Engineer: The target is the PIN family toxin component of a toxin-antitoxin system from Caldilineaceae bacterium.

Target sequence: MRITLDTNQFLRALMRPPELATFIMSWQAQHFRVVCSAPLLEEYELVLKYPKISTLIYPELRRLFLTQLSHEMELVILPKIAPICRDPDDDKVIATAVFGHVDYLATTDEDLRATSVARLLDENGITLTTIDDFLAMLG

Starting nanobody: QVQLVESGGGLVQAEGSLRLSCLVSGDVPRIHAMGWYRQAPGKQREFVARINNDGSTNYADSVRGRFTISKDNSKKTLYLQMGSLQPEDTAVYYCRLMSRRDYWGQGTQVTVSS

Backbone model:
Amino acid sequence: MRITLDTNQFLRALMRPPELATFIMSWQAQHFRVVCSAPLLEEYELVLKYPKISTLIYPELRRLFLTQLSHEMELVILPKIAPICRDPDDDKVIATAVFGHVDYLATTDEDLRATSVARLLDENGITLTTIDDFLAMLG
Amino acid sequence: QVQLVESGGGLVQAEGSLRLSCLVSGDVPRIHAMGWYRQAPGKQREFVARINNDGSTNYADSVRGRFTISKDNSKKTLYLQMGSLQPEDTAVYYCRLMSRRDYWGQGTQVTVSS
């Protein structure tokens, strides 16, 4: 299974130590691949520098996740990106999921449930999920 | 272990129909989704259809309205009903079982003649 995390779901995993440990362990066991792109990784790095965010994340879990990400993530090279949503930040995550051929996109963003985006995700076999639902599905 | 065996492929004329089957046998793990993928000569393997554990379905745009994915849990069988077949549908079709691991069948050849 292949999954892309939007930035909010990425942060949620980092703020929930038991869920993060389960996610990292399952990833290390090769139960799934995490698919990213350069624009998405830049957004992850930016939000981790916010003072509010950096105080909510356990330093050791941050280190473990970033180490796992740097060694084990699958990088997709995005072609020219046409606007897909009104929110440009959503365009990068959708493009990462579509061109990365993912099975799941972890997000709670309501704009991704708009008819045109929902159809694009469906035709590419991409199921919207959350990190919590994805972890529950792993069992 | 888990075994996936596809059947129902073959040669068919354009506008014809085929029904593919994928029998799941062995120590079947917890299933999250099952799907069909295809690979034409010289191309990358592409998504065709998926059925999720909640019964919801996804289709590639190229097959939407022509193909129907379904499953029979009592027979441990996944189906792909293919209608209005075109030469562009010619490929090896693979069954996928999505669990904690991915399991793949060996594939079945579908050839659509003009």
């Amino acid at each position: 299974m292949r999954i892309t995390l939007d930035t909010n779901q990425f942060l949620r995993a980092l703020m929930r130590p038991p869920e993060l440990a389960t996610f990292i362990m399952s990833w290390q066991a090769q139960h799934f691949r995490v698919v990213c792109s350069a624009p998405l990784l830049e957004e992850y790095e930016l939000v981790l520098k916010y003072p509010k965010i950096s105080t909510l994340i356990y330093p050791e879990l941050r280190r473990l996740f970033l180490t796992q990400l740097s060694h084990e993530m699958e990088l997709v090279i995005l072609p020219k990106i046409a606007p897909i949503c009104r929110d440009p930040d959503d365009d990068k995550v959708i493009a990462t999921a579509v061109f990365g051929h993912v099975d799941y996109l972890a997000t709670t963003d309501e704009d991704l449930r708009a008819t045109s985006v929902a159809r694009l995700l469906d035709e590419n076999g991409i199921t919207l999920t959350t990190i919590d639902d994805f972890l529950a599905m792993l069992g | 272990q888990v075994q996936l065996v596809e059947s129902g492929g073959g040669l068919v004329q354009a506008e014809g129909s085929l029904r593919l089957s994928c029998l799941v046998s062995g120590d079947v793990p917890r299933i999250h989704a099952m799907g069909w993928y295809r690979q034409a000569p010289g191309k990358q393997r592409e998504f065709v259809a998926r059925i999720n554990n909640d019964g919801s379905t996804n289709y590639a745009d190229s097959v939407r309205g022509r193909f129907t994915i379904s499953k029979d849990n009592s027979k441990k069988t996944l189906y792909l009903q293919m209608g209005s077949l075109q030469p562009e549908d010619t490929a090896v079709y693979y069954c996928r079982l999505m669990s904690r691991r991915d399991y793949w069948g060996q594939g079945t050849q579908v050839t659509v003649s003009s």

Analyst: All structures and binding effects here are computed estimates that still need experimental confirmation.

Engineer: Numbering sequentially along each chain, the first design has M98K in the binder's CDR3. How does it compare with the start, our reference?

Analyst: Predicted binding is sharply reduced. Binder M98 rests against target M1, D103 and Y104, while the lysine variant has no reliable placement. Lysine could in principle pair with D103, but burying its charge beside methionine and tyrosine probably costs too much.

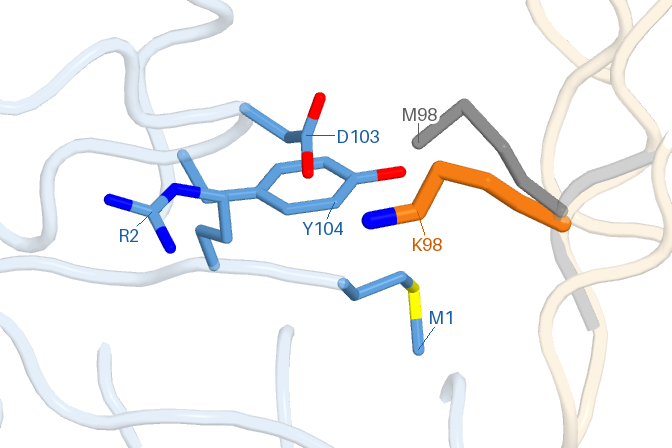
M98K overlaid on the reference pose near target M1, R2, D103 and Y104, with the old side chain gray, the new orange and target residues blue. Here and below, any dashes link polar atoms that lie close in one sampled model; the description keeps to bonds found in a majority of the models.

Engineer: What about R101H, in the same loop?

Analyst: Predicted binding is essentially unchanged, so the reference stays. The arginine has no lasting target contact, and histidine only grazes target H31, which suggests a peripheral position.

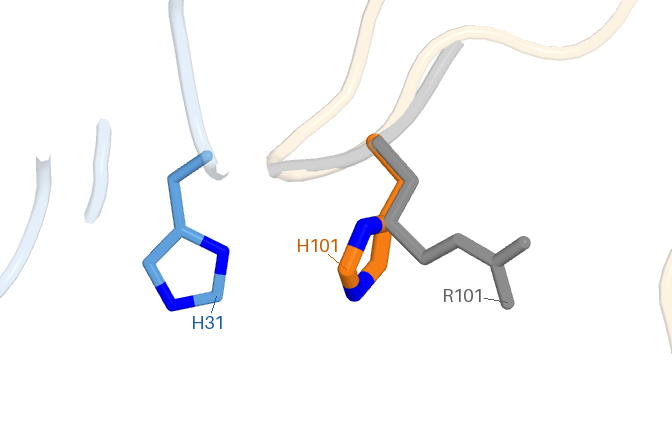
R101H beside target H31.

Engineer: And R50Y in CDR2?

Analyst: It is strongly disfavored by the calculation. Binder R50 lies against target G125, hydrogen bonding to its backbone and to T127. With tyrosine, no dependable complex emerges. A rigid ring probably cannot reproduce arginine's flexible reach and hydrogen bond donors.

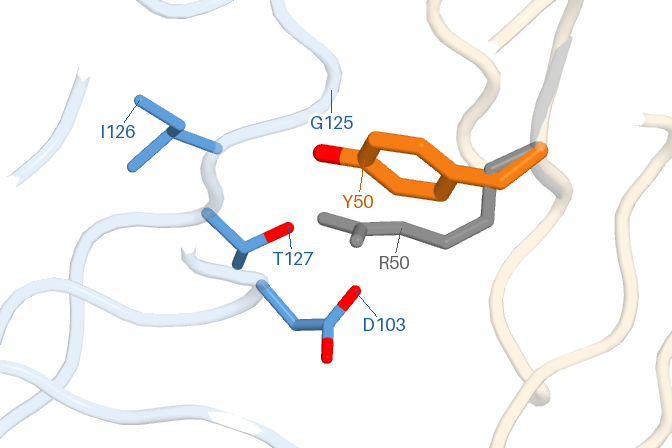
R50Y overlaid on the reference pose near target D103, G125, I126 and T127.

Engineer: How does N52Y with Y59L in CDR2, plus R96T in CDR3, fare?

Analyst: That design is predicted to bind far worse, and its placement is uncertain. In the reference, binder N52 has no stable contact, Y59 skims target D122 and E123, and R96 forms a salt bridge with target D103. Losing that bridge is a plausible cause, but this design cannot separate the substitutions.

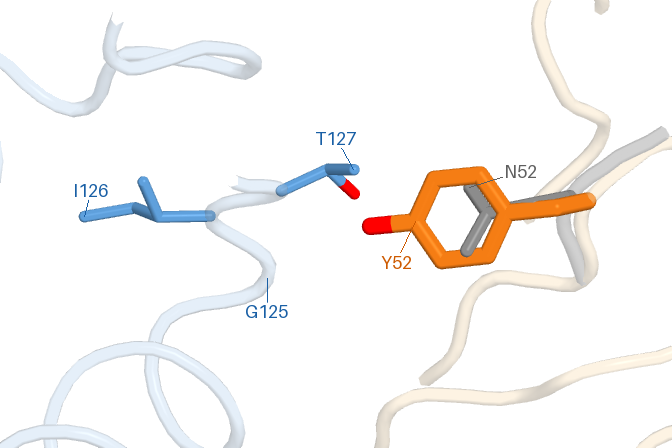
N52Y overlaid on the reference pose near target G125, I126 and T127.

Engineer: What happens with P29D in CDR1, together with N58S and Y59L in CDR2?

Analyst: Predicted binding is improved, and all three substitutions enter the new reference. Binder S58 keeps asparagine's hydrogen bond to target D122 without its packing. Position 29 still has no steady contact, and L59 skims target D122 and E123 as tyrosine did. Elsewhere, binder H32 loses its packing with target M1, and binder R50 with target G125. These contacts don't explain the gain, and no single substitution can take credit.

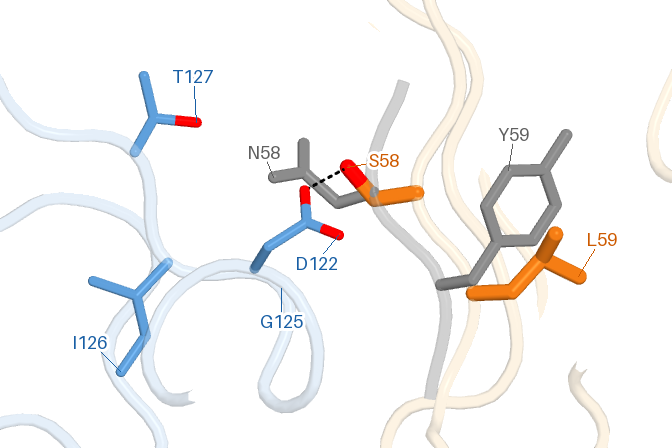
N58S and Y59L with target D122, G125, I126 and T127.

Engineer: From that reference, what does S58Y do?

Analyst: The modelled interaction gets much weaker. Serine hydrogen bonds to target D122, whereas the tyrosine variant finds no convincing fit. Tyrosine also has a hydroxyl, but its bulky ring probably holds it too far out.

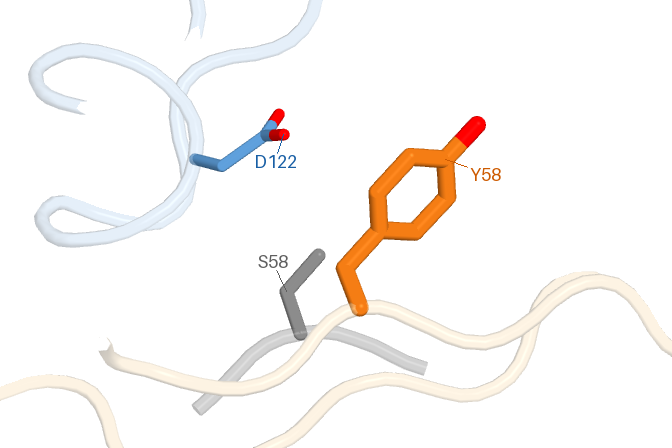
S58Y beside target D122.

Engineer: And M98H, back in CDR3?

Analyst: It is predicted to be highly damaging. Methionine's fit against target M1, D103 and Y104 gives way to an unresolved complex. Together with the lysine result, this suggests the site prefers a flexible, nonpolar side chain.

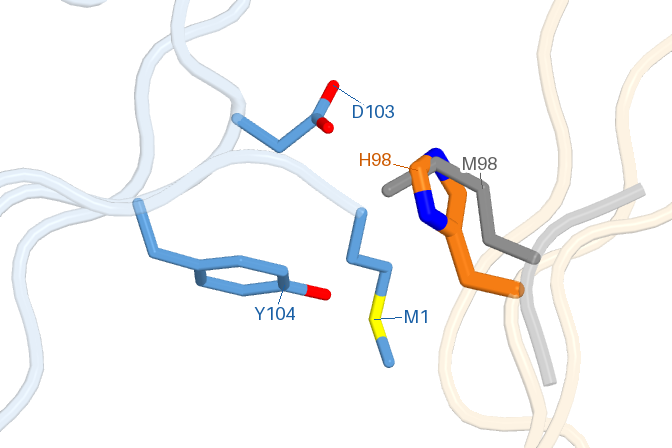
M98H with target M1, D103 and Y104.

Engineer: What does R96N do by itself?

Analyst: Predicted binding is greatly reduced, with no trustworthy arrangement of the pair. Asparagine is polar but short and neutral, so it cannot replace arginine's salt bridge to target D103.

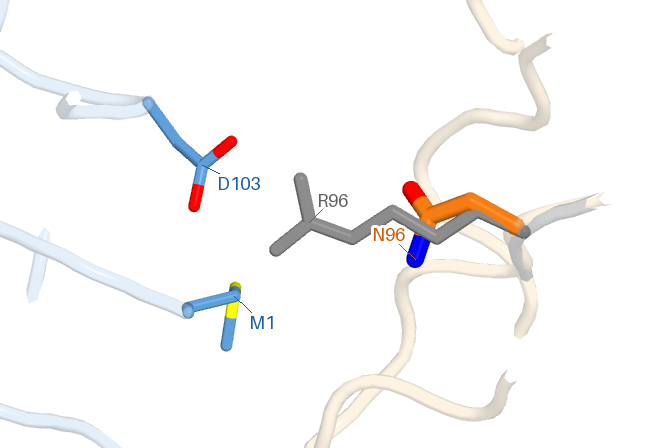
R96N overlaid on the reference pose near target M1 and D103.

Engineer: Suppose S58Y comes with L59E in CDR2?

Analyst: The calculation heavily disfavors the pair and cannot place the binder reliably. They replace the serine bonded to target D122 and the leucine that brushes D122 and E123. Glutamate might be repelled by those acids, but S58Y alone already causes a large drop.

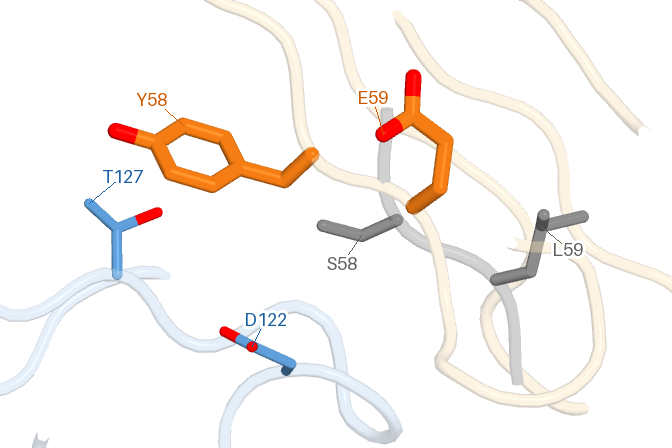
S58Y and L59E with target D122 and T127.

Engineer: How about R96A?

Analyst: This design is predicted to bind much worse, and no clear binding mode remains. Alanine removes both the charge and the reach behind the bridge to target D103. Being small, it points to a lost interaction rather than crowding.

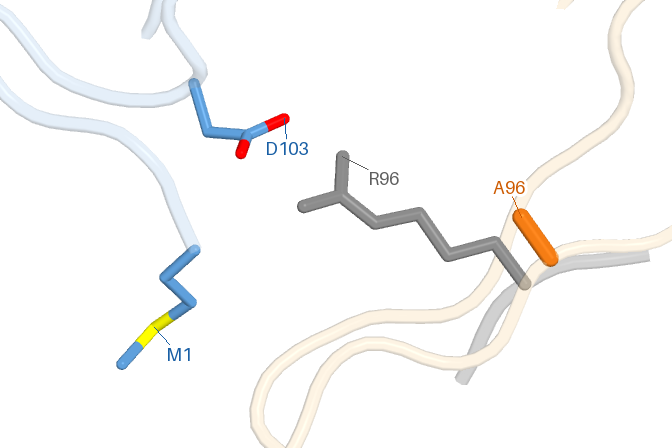
R96A with target M1 and D103.

Engineer: And alanine in CDR2, S58A?

Analyst: The modelled interaction gets weaker. The hydrogen bond to target D122 disappears and the binder adopts a different pose, with A58 just grazing target S70. Since alanine is serine without the hydroxyl, that group seems to help hold the binder in position.

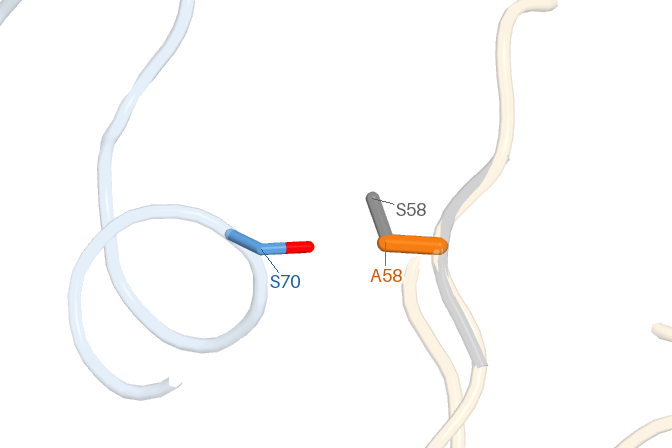
S58A near target S70, with the reference binder overlaid on the new pose.

Engineer: What comes of R96T, S99V and D102M together in CDR3?

Analyst: They are predicted to be very damaging, leaving the complex poorly defined. In the reference, binder R96 pairs with target D103, while S99 lightly contacts target M1 and D102 hydrogen bonds to its backbone. The single substitutions at 96 suggest that losing arginine could suffice, so the other effects remain unknown.

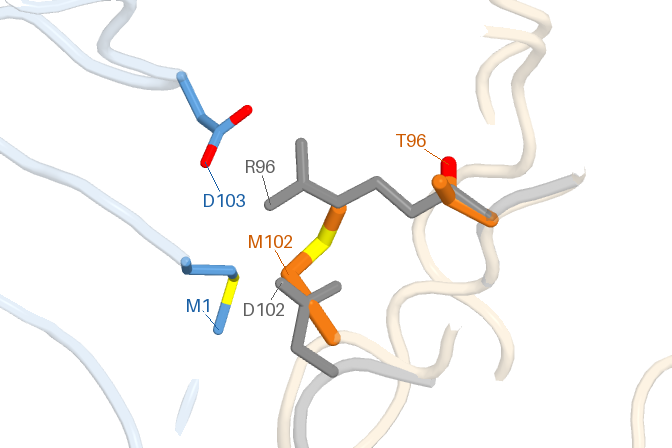
D102M and R96T overlaid on the reference pose near target M1 and D103.

Engineer: What if the substitution is R96E?

Analyst: Predicted binding is steeply reduced, and the binder has no settled position. Glutamate would put a negative charge opposite target D103, presumably turning the salt bridge's attraction into repulsion.

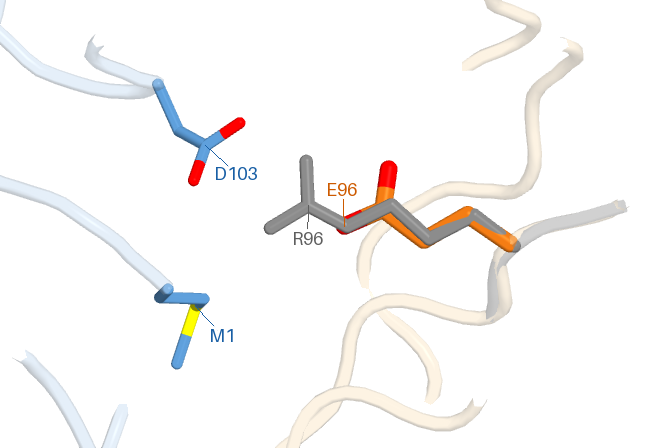
R96E overlaid on the reference pose near target M1 and D103.

Engineer: How does H32N in CDR1 do alongside S99A and D102T in CDR3?

Analyst: The combination is strongly disfavored by the calculation. Binder H32 sits against target M137 and hydrogen bonds to its backbone, while S99 skims target M1 and D102 bonds to that residue's backbone. The variant yields no credible geometry, so the loss cannot be assigned to either loop.

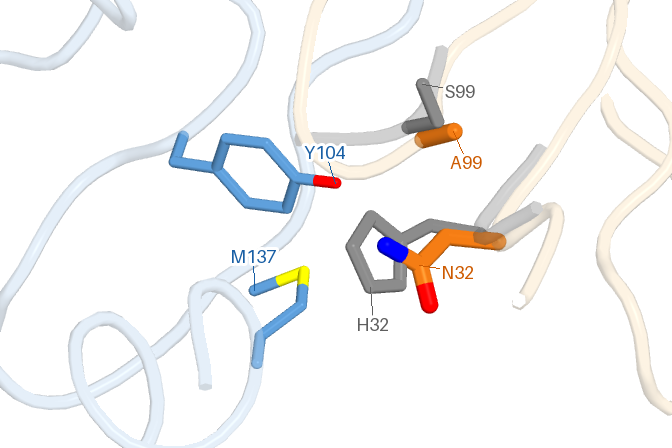
H32N and S99A overlaid on the reference pose near target Y104 and M137.

Engineer: And S99P alone?

Analyst: It is predicted to bind far worse, with no reliable placement. Serine's glancing contact with target M1 hardly explains that. Proline restricts the backbone and removes its amide hydrogen, so it may distort the loop carrying binder R96, M98 and D102.

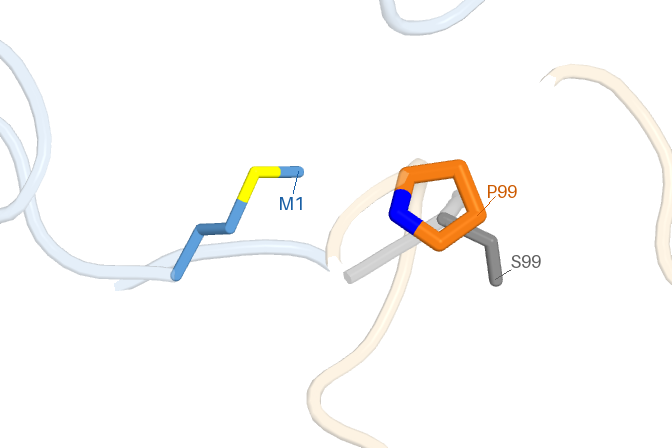
S99P beside target M1.

Engineer: What about S58H in CDR2 with D102S in CDR3?

Analyst: The modelled interaction becomes far weaker and its geometry uncertain. Both original residues make hydrogen bonds, binder S58 to target D122 and binder D102 to the backbone of target M1. Histidine may be too bulky at 58, as tyrosine seems to be, though either substitution could be responsible.

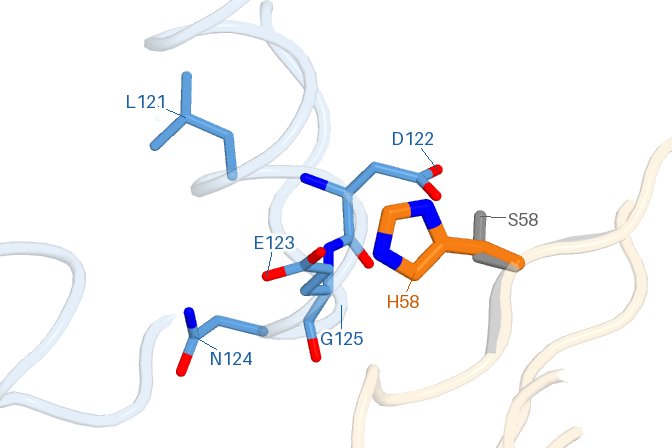
S58H overlaid on the reference pose near target L121, D122, E123, N124 and G125.

Engineer: What does H32Y do in CDR1?

Analyst: It is predicted to be advantageous, and this design becomes the reference. Histidine's hydrogen bond to the backbone of target M137 goes, but tyrosine keeps the packing there and extends it to target M1 and L138. Binder R50 also settles against target G125, and binder R100 against target H31. A larger ring covering this nonpolar patch apparently outweighs the lost bond.

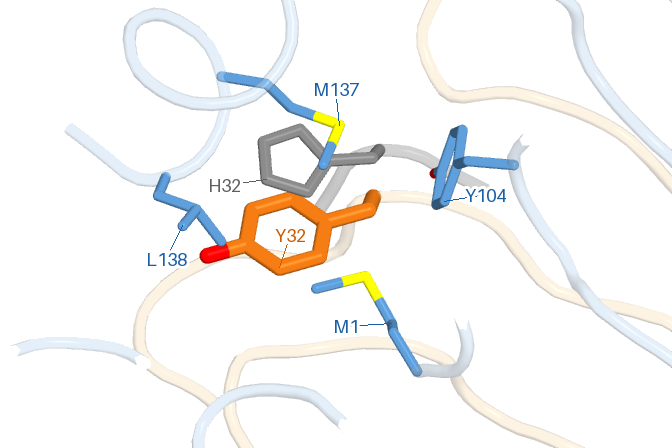
H32Y with target M1, Y104, M137 and L138.

Engineer: And Y32F with L59F, in CDR1 and CDR2?

Analyst: The design is predicted to bind better, so both substitutions are kept. Binder F32 nestles against target M1, M137 and L138 as tyrosine did, and F59, like leucine, only brushes target D122 and E123. Dropping the hydroxyl may suit the nonpolar patch, but the unchanged contacts neither explain the gain nor show which substitution supplies it.

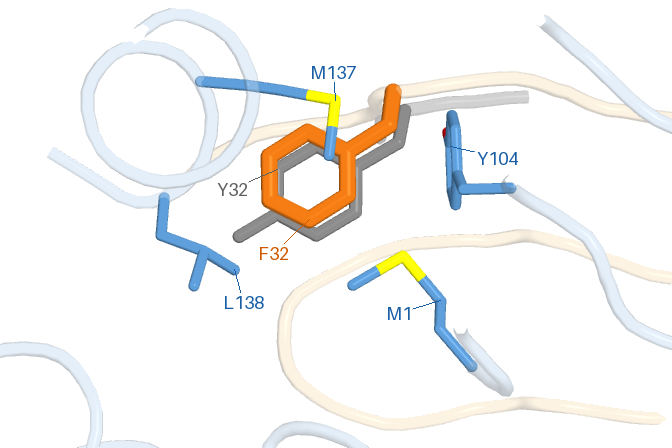
Y32F with target M1, Y104, M137 and L138.

Engineer: Which design is best overall?

Analyst: This last one, which is predicted to bind far better than the start and has a confidently modelled interface. It carries P29D, H32F, N58S and Y59F.

Final sequence: QVQLVESGGGLVQAEGSLRLSCLVSGDVDRIFAMGWYRQAPGKQREFVARINNDGSTSFADSVRGRFTISKDNSKKTLYLQMGSLQPEDTAVYYCRLMSRRDYWGQGTQVTVSS

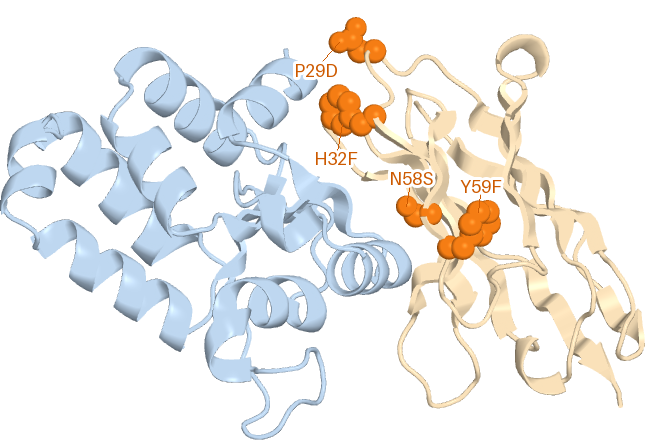
The final complex, with the target pale blue, the binder pale orange and side chains that differ from the start as orange spheres.

Engineer: So what does this target want from a binder?

Analyst: The predictions favor nonpolar packing around target M1, supported by charged and polar contacts. That means phenylalanine or tyrosine at binder 32 against target M1, M137 and L138, and methionine at binder 98 against target M1, D103 and Y104.

They favor arginine at binder 96 to pair with target D103, and at binder 50 to hydrogen bond with target G125 and T127. In the final model, R50 also bridges to D103. Binder 58 suits a compact hydrogen bonding residue, such as serine, facing target D122.

Other final contacts are never probed individually. In the framework, binder F47 lies across target E123 to G125, while binder D61 and R64 pair with target R119 and D122, respectively. In the loops, binder R30, R100 and D102 hydrogen bond to the target backbone.

The predictions argue against neutral or acidic replacements at binder 96, lysine or histidine at 98, tyrosine at 50, a bulky ring or alanine at 58, and proline at 99, where even a residue with little direct contact may shape the loop.